Engineer: The target is 6-carboxy-5,6,7,8-tetrahydropterin synthase from Pseudovibrio: MYSVEISNHIMIAHSLKGEVFGPASQLHGLTAHVHVAIYAEELDENGIVIDIGNALDVLAEILHPFNYKNLDDLPQFRGRNTTVDFLCSYIYQRVCDAAYLHKLGREPGELSKVRVSISENPNARASYEAPLTASEAHE

The starting binder is a nanobody, numbered sequentially along its chain: QLQLVESGGGLVQAGGSMRLSCAASGTIANYIMGWHRQAPGKQRELVAKIYGDLTAYDDSVKGRFTISRDNTKNTVYLQMNSLKVEDTAVYYCAAEDLRIKGLEYWGQGTQVTVSS

Computed backbone of the complex, before any changes:
Amino acid sequence: MYSVEISNHIMIAHSLKGEVFGPASQLHGLTAHVHVAIYAEELDENGIVIDIGNALDVLAEILHPFNYKNLDDLPQFRGRNTTVDFLCSYIYQRVCDAAYLHKLGREPGELSKVRVSISENPNARASYEAPLTASEAHE
Amino acid sequence: QLQLVESGGGLVQAGGSMRLSCAASGTIANYIMGWHRQAPGKQRELVAKIYGDLTAYDDSVKGRFTISRDNTKNTVYLQMNSLKVEDTAVYYCAAEDLRIKGLEYWGQGTQVTVSS
Repeated sequence: MYSVEISNHIMIAHSLKGEVFGPASQLHGLTAHVHVAIYAEELDENGIVIDIGNALDVLAEILHPFNYKNLDDLPQFRGRNTTVDFLCSYIYQRVCDAAYLHKLGREPGELSKVRVSISENPNARASYEAPLTASEAHE
Repeated sequence: QLQLVESGGGLVQAGGSMRLSCAASGTIANYIMGWHRQAPGKQRELVAKIYGDLTAYDDSVKGRFTISRDNTKNTVYLQMNSLKVEDTAVYYCAAEDLRIKGLEYWGQGTQVTVSS
């Protein structure tokens, strides 16, 4: 399976609910490095998976509402613990939505899966990976 | 069958603003909702579309038009600012079904006329 991986970063603040999080239960800041890999079984007529420029633009658009924000204040995360694990799945779905809006420059049916990975430091990375799928109802 | 009814069109001076509404007869959450327009003697063209939290715009309207939706009211909006004479067209609301390729629903359209 072929893939293209792109990356970007955000600077956020949040607090995590639960005793298991210890000091992270207090409001704190972090830089999150976000990686998105998009997969296809076959290359397109130009010999590529997708246009990297389009993919970078999509990722920037998805991340823009979070950057330099306290996630505890964002209505789209109300009632959610904003762990990097959860954020992986959230960003994954936004990439799928962008594919169905034809923003990736290739039909969503020609793409097989998406993997989103987030790291706060070089020693650990959380990921969510699934077949490309349409979003359920929002808001 | 999903039914779509546009409203809010009319006459406006160049530089003005107008908000179009599209009321749906049922849940819109699983559709790509969009606005298209057709100027006299021209082909229908995409203006804006929305799915989930993401939007796409034709380059000619970026920064001037904003598509939004309210799933609780099954309504889609097009806020049009800094209107130009070339925005004069019939504006159509459309819904594209993600599960059934080629299945689309269209409204009857609302006229927007921008005068100089």

Analyst: All structures and outcomes here are computed predictions, plausible but unverified by measurement.

Engineer: Take p.Leu54Met, in the binder's CDR2 loop. The starting design has no reliable placement on the target, so Leu54 has no contacts to go by. Is this variant an improvement or a regression in binding?

Analyst: A large predicted improvement, and it becomes the parent, the design that substitutions are made on and compared with. Met54 lies against target Glu61, Ile62, Arg94, Asp97 and Ala98, all in helices. An unbranched, flexible side chain probably fits among them more easily than a forked leucine.

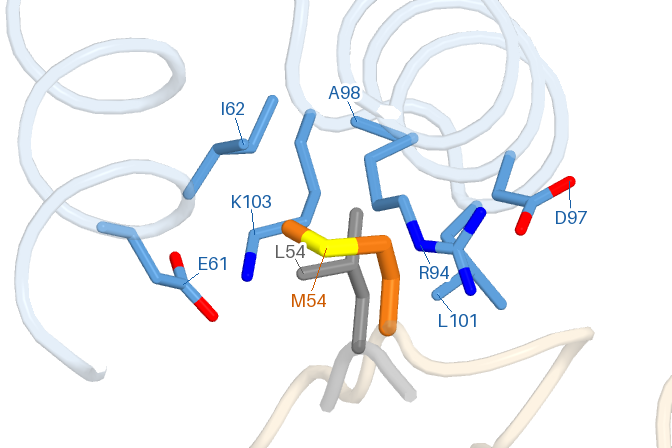
The p.Leu54Met site, with the old side chain in gray, the new one in orange, and target residues including Glu61, Ile62, Arg94 and Asp97 in blue. Each close-up shows one of several predicted models, with close polar atoms joined by dashes; the description keeps to bonds found in a majority of the models.

Engineer: In CDR3, binder Leu98 rests on target Tyr100 and Ala134. Does p.Leu98Pro strengthen or weaken the complex?

Analyst: It is predicted to strengthen it greatly, so the parent now carries p.Leu54Met + p.Leu98Pro. Pro98 keeps both partners. Binder Ile32 now also reaches target Tyr100, and binder Asn30 gains a hydrogen bond to the backbone of target His138, while binder Met54 leaves target Ala98. Proline's compact ring restricts the backbone, which may steady CDR3 and let CDR1 settle closer.

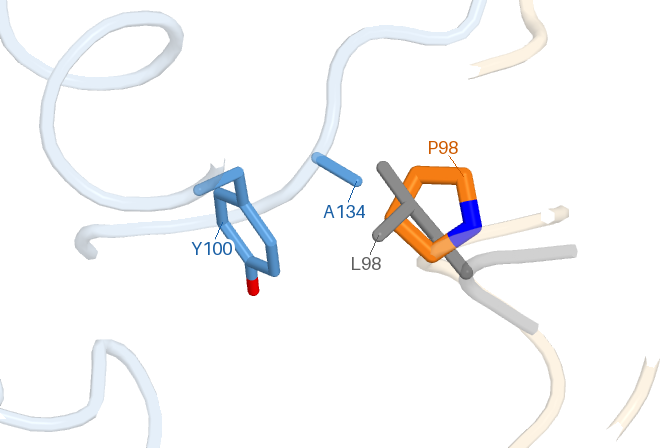
The p.Leu98Pro substitution beside target Tyr100 and Ala134.

Engineer: Binder Gly52, in CDR2, only grazes target Asp97 and His138. What does p.Gly52Ala do to the strength of the complex?

Analyst: It weakens the modelled complex considerably. Ala52 just brushes target Asp97 and Ser135. Binder Asp53 loses its salt bridge to target Arg94, binder Tyr51 comes off target His138, and a few new contacts elsewhere do not compensate. Even a methyl group may crowd this spot, or the loop may need a backbone shape that favors glycine.

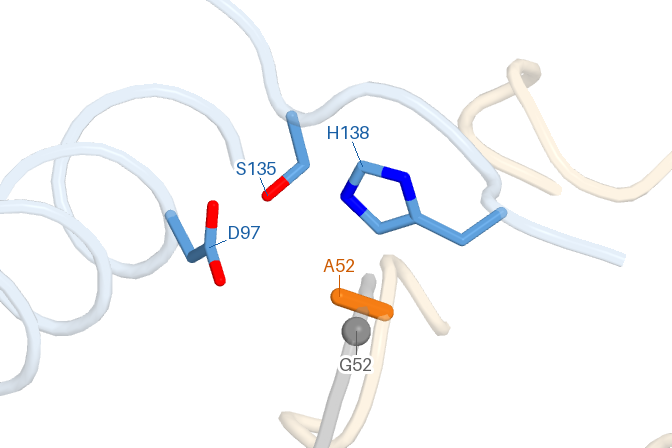
The p.Gly52Ala substitution with target Asp97, Ser135 and His138.

Engineer: Next door, binder Tyr51 sits against target Asp97, Tyr100, Leu101 and His138, and hydrogen-bonds to the backbone of target Ser135. Would you expect p.Tyr51Val to help the binder engage?

Analyst: No, it is expected to hinder engagement severely. Val51 retains only target Asp97 and Leu101, and binder residues 30, 54 and 56 each lose a contact. Valine is hydrophobic, but seems too short to bridge the target's helix and C-terminal tail as tyrosine does, and it has no hydroxyl for the hydrogen bond.

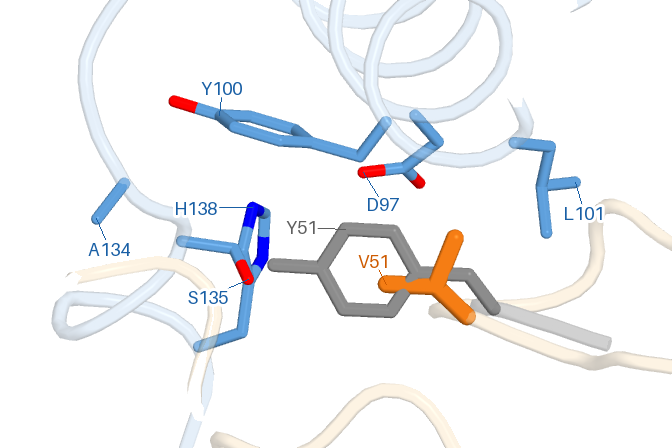
The p.Tyr51Val substitution among target Asp97, Tyr100, Leu101, Ser135 and His138.

Engineer: In CDR1, binder Asn30 leans on target Glu136 and hydrogen-bonds to its backbone, as well as to the backbone and side chain of target His138. Is p.Asn30Lys predicted to strengthen or weaken binding?

Analyst: Neither; predicted binding stays about the same, and the parent keeps Asn30. Lys30 makes only glancing contact with target Glu136. The asparagine's hydrogen bonds apparently add little, perhaps because water can satisfy those groups on the tail just as well.

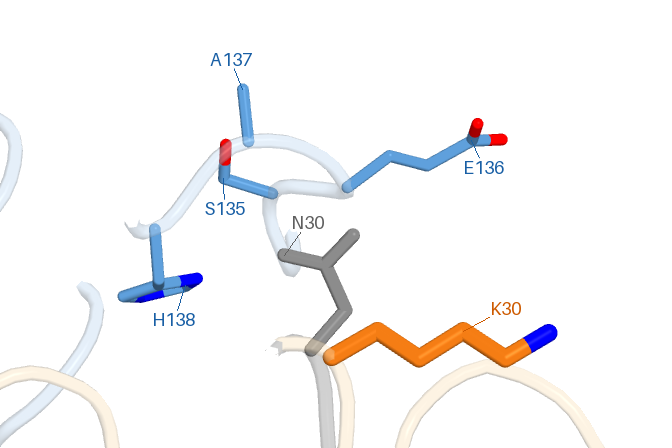
The p.Asn30Lys substitution near target Ser135, Glu136, Ala137 and His138.

Engineer: Binder Pro98 contacts target Tyr100 and Ala134. For binding, is p.Pro98Met an improvement or a regression over the parent?

Analyst: A large regression in the predictions. Met98 holds target Tyr100 but not Ala134. The contacts that arrived with proline, from binder Ile32 and Asn30, disappear, although CDR1 picks up target Ala137. With both leucine and methionine well behind, proline's shape and rigidity probably matter more here than hydrophobic bulk.

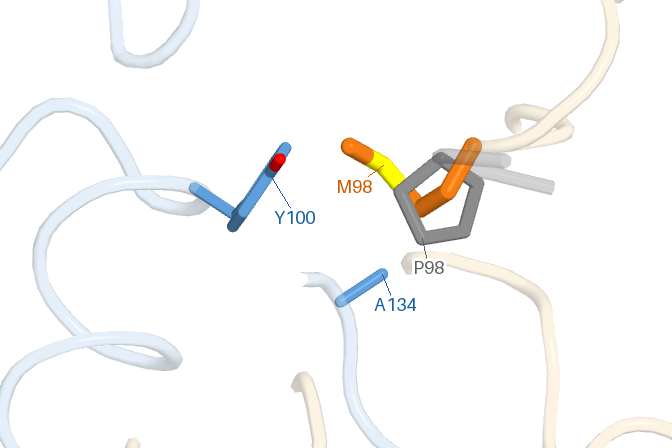
The p.Pro98Met substitution beside target Tyr100 and Ala134.

Engineer: Back at binder Tyr51, which links target Asp97, Tyr100 and Leu101 with Ser135 and His138 in the tail, does p.Tyr51Gly strengthen or weaken the complex?

Analyst: It weakens the predicted complex sharply. Gly51 scarcely reaches target Asp97 and Leu101. Binder Asn30 loses its bond to the backbone of target His138, and binder Ala56 leaves target Lys103. Extra packing between binder Asp53 and target Arg94 seems a poor exchange for the surface the aromatic ring covered.

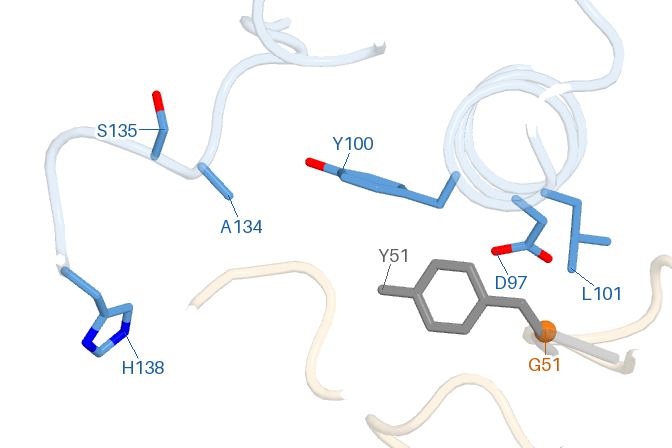
The p.Tyr51Gly substitution with target Asp97, Tyr100, Leu101, Ser135 and His138.

Engineer: Binder Arg99, in CDR3, lies against target Ala134. What does p.Arg99Asn do to the strength of the complex?

Analyst: It weakens it, according to the predictions. Asn99 hardly meets Ala134, and target His138 loses both its packing with binder Tyr51 and its backbone bond to binder Asn30. Arginine's long side chain may help hold the target's tail in place, which the shorter asparagine would struggle to do.

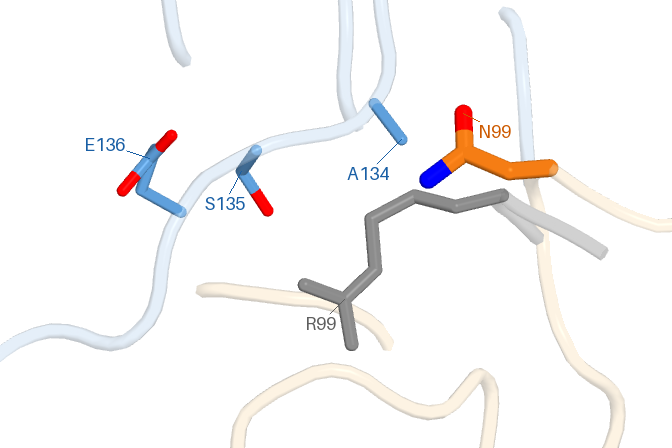
The p.Arg99Asn substitution near target Ala134, Ser135 and Glu136.

Engineer: Staying with binder Arg99 and its contact with target Ala134, would you expect p.Arg99Lys to help engagement?

Analyst: No, predicted engagement seems unaffected, so Arg99 stays. Lys99 preserves the Ala134 contact and adds packing and a salt bridge with target Glu136. A long, positive side chain appears sufficient. The new charge pair may bring little because it must displace water and restrain a flexible lysine.

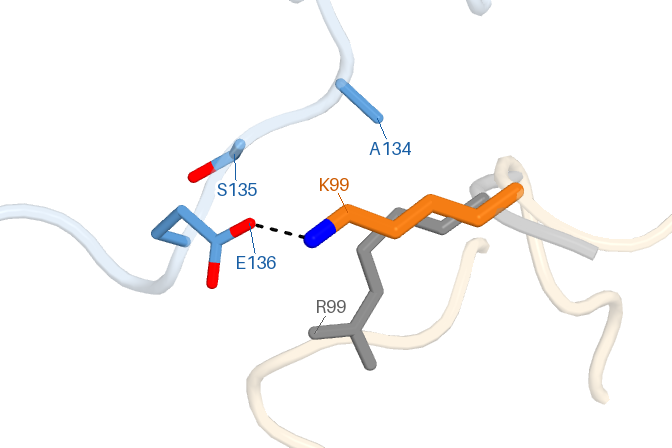
The p.Arg99Lys substitution near target Ala134, Ser135 and Glu136.

Engineer: With p.Asn30His, the binder replaces the asparagine that hydrogen-bonds to target Glu136 and His138. Is that predicted to strengthen or weaken binding?

Analyst: Neither; computed binding is about level, and the parent is unchanged. His30 has no lasting contact with the target. As with lysine, the hydrogen bonds go at no evident cost, suggesting that a residue can look well connected and still contribute little.

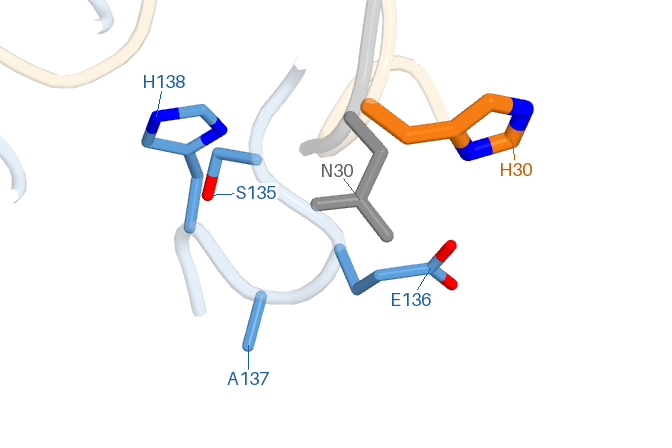
The p.Asn30His substitution alongside target Ser135, Glu136, Ala137 and His138.

Engineer: Binder Ala56, in CDR2, touches target Lys103. Is p.Ala56Val an improvement or a regression in binding?

Analyst: Neither; it is predicted to perform on par and is not carried forward. Val56 touches the same lysine and finds no new partner. There seems to be room for a slightly larger side chain, but little for it to gain.

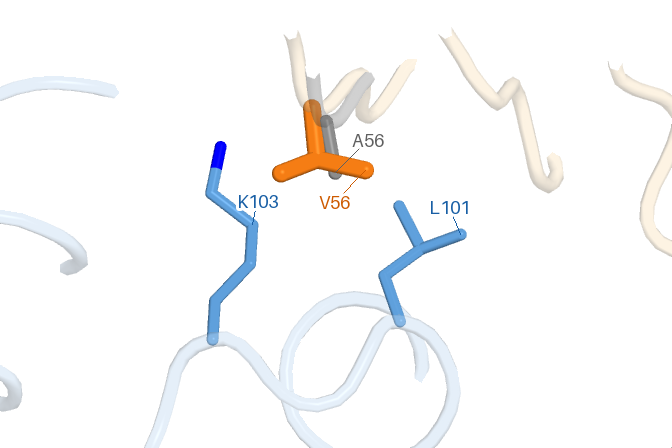
The p.Ala56Val substitution beside target Leu101 and Lys103.

Engineer: Binder Met54 nestles among target Glu61, Ile62, Arg94 and Asp97. Does p.Met54Tyr strengthen or weaken the complex?

Analyst: It is predicted to weaken it drastically. The binder no longer has a dependable placement, so contacts cannot explain the result. Leucine leaves the same uncertainty, and one inference is that this site accommodates neither a branched side chain nor a broad, rigid ring.

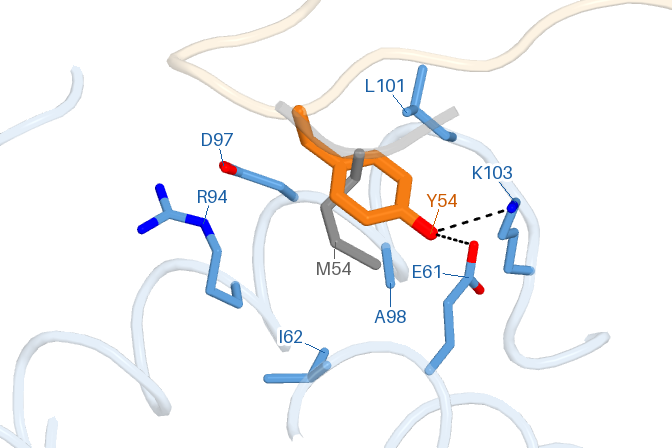
The p.Met54Tyr substitution with target Glu61, Ile62, Arg94 and Asp97.

Engineer: The ring of binder Tyr51 touches the target's acidic Asp97, along with its Tyr100, Leu101 and His138. What does p.Tyr51Lys do to the strength of the complex?

Analyst: It greatly weakens the modelled complex. Lys51 forms a salt bridge with target Asp97 and still meets Leu101, but gives up target Tyr100, His138 and the bond to Ser135. Binder Asn30 and Ala56 each lose a contact too. Complementary charge apparently cannot replace the ring's broad packing and its link to the tail.

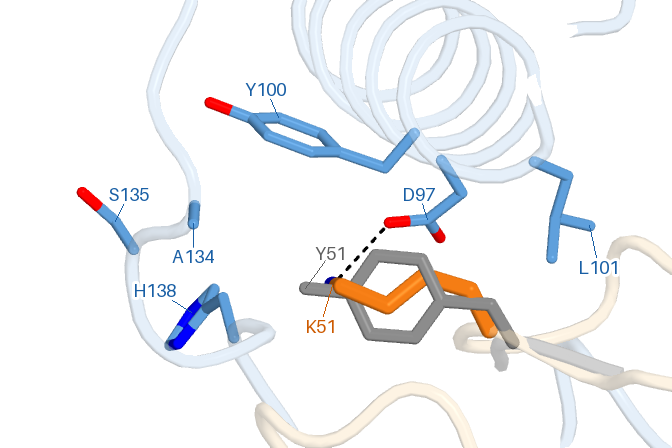
The p.Tyr51Lys substitution among target Asp97, Tyr100, Leu101, Ser135 and His138.

Engineer: Binder Gly52 sits just within reach of target Asp97 and His138. Would you expect p.Gly52Arg to help the binder engage?

Analyst: No, the predictions say it should hinder engagement badly. Arg52 lies against target Asp97 and forms a salt bridge with it, while binder Met54 gains target Ala98 and Leu101. However, binder Tyr51 loses its hold on target Ser135 and His138. Alanine and arginine both disturb that tyrosine, so glycine probably serves by letting its neighbor sit properly.

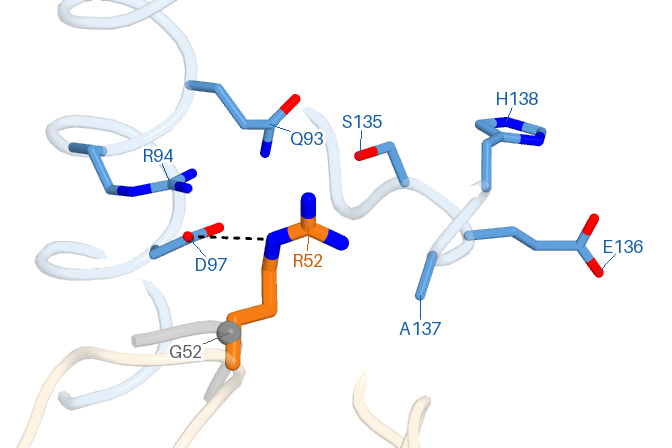
The p.Gly52Arg substitution with target residues including Arg94, Asp97, Ser135 and His138.

Engineer: Binder Lys49, in CDR2, rests against target Leu101. Is p.Lys49Leu predicted to strengthen or weaken binding?

Analyst: It is predicted to weaken it by a wide margin. No trustworthy bound arrangement emerges, so there are no new contacts to explain why. Lysine's reach or charge may be needed. A hydrophobic partner does not guarantee that a more hydrophobic replacement will suit.

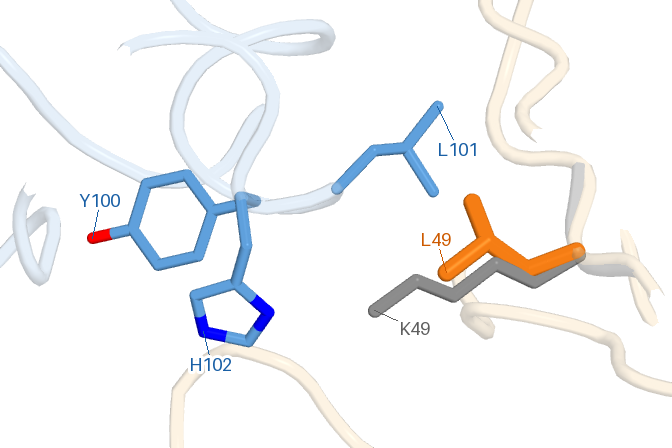
The p.Lys49Leu variant laid onto the parent's pose, with target Tyr100, Leu101 and His102.

Engineer: Consider binder Met54 again, against target Glu61, Ile62, Arg94 and Asp97. Is p.Met54Gln an improvement or a regression in binding?

Analyst: Neither; its predicted binding is on par, and Met54 stays. Gln54 keeps target Arg94 and Asp97 while letting go of Glu61 and Ile62. Glutamine is polar but resembles methionine in length and flexibility. Set beside leucine and tyrosine, it suggests that shape counts for more than hydrophobicity here.

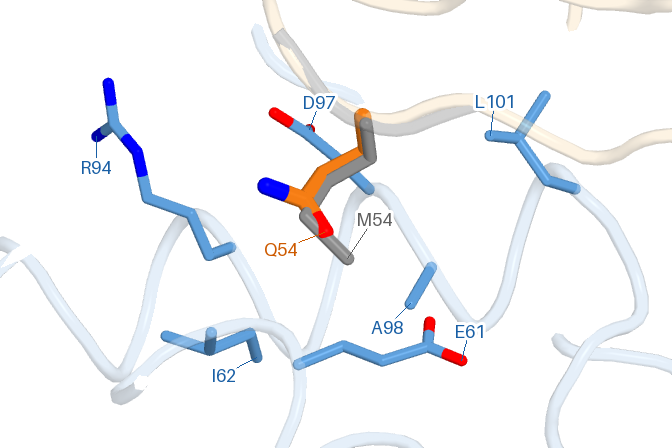
The p.Met54Gln substitution among target Glu61, Ile62, Arg94 and Asp97.

Engineer: Binder Tyr51 bonds to the backbone of target Ser135 while covering target Asp97, Tyr100, Leu101 and His138. Does p.Tyr51Ser strengthen or weaken the complex?

Analyst: It weakens the computed complex substantially. Ser51 hydrogen-bonds to target Asp97 and touches Leu101, but misses the tail, and the binder shifts. Binder Asp53 trades its salt bridge with target Arg94 for a hydrogen bond to target Tyr90, binder Met54 also leaves Arg94, and binder Lys101 meets target Ala137. A hydroxyl seems insufficient without the ring that positions it.

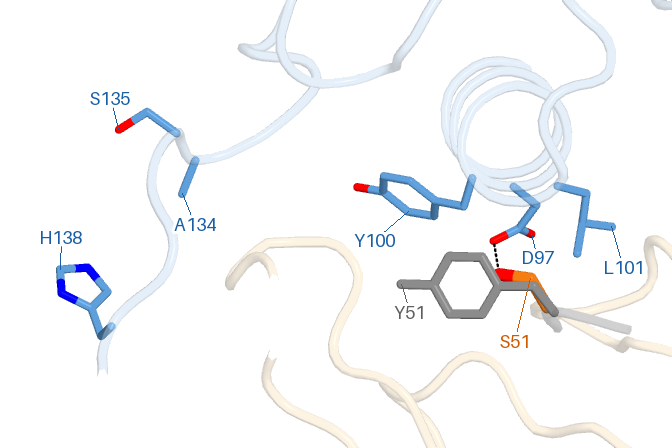
The p.Tyr51Ser substitution with target Asp97, Tyr100, Leu101, Ser135 and His138.

Engineer: Which design comes out best overall?

Analyst: The p.Leu54Met + p.Leu98Pro variant, which has a confidently modelled interface and is predicted to bind far better than the start: QLQLVESGGGLVQAGGSMRLSCAASGTIANYIMGWHRQAPGKQRELVAKIYGDMTAYDDSVKGRFTISRDNTKNTVYLQMNSLKVEDTAVYYCAAEDPRIKGLEYWGQGTQVTVSS

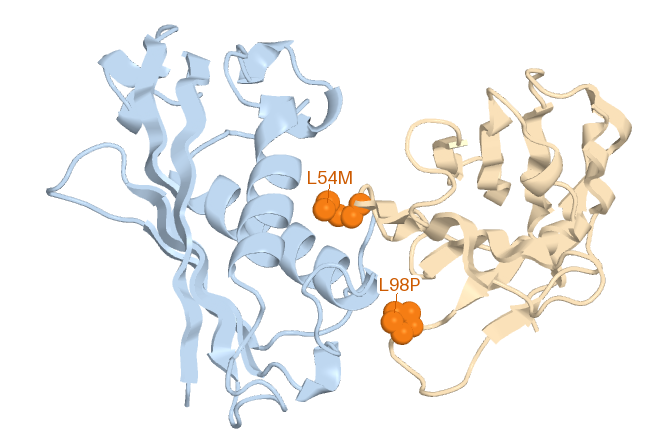
The whole final complex, with the target in pale blue, the binder in pale orange, and binder Met54 and Pro98 as orange spheres.

Engineer: What does this target want from a binder?

Analyst: The predictions favor a binder that spans the target's helical surface, around Arg94, Asp97, Tyr100 and Leu101, and its tail from Ala134 to His138. The binder's CDR2 carries most of that interface. Tyr51 bridges the two regions, Gly52 appears to give it room, Lys49 meets target Leu101, and position 54 does best with a long, flexible methionine or glutamine. Binder Asp53 pairs with target Arg94, and the backbone of binder Thr55 bonds to target Lys103, though no variant tests either directly.

In the binder's CDR3, the predictions favor proline at 98 and a long, positive arginine or lysine at 99. Binder positions 30 and 56 tolerate the replacements tried. What the predictions disfavor in the binder is removing the ring at 51, adding a side chain at 52, leucine at 49, leucine or tyrosine at 54, leucine or methionine at 98, and a short asparagine at 99. They also argue against gaining a salt bridge to target Asp97 at the expense of the tyrosine's hold on the tail.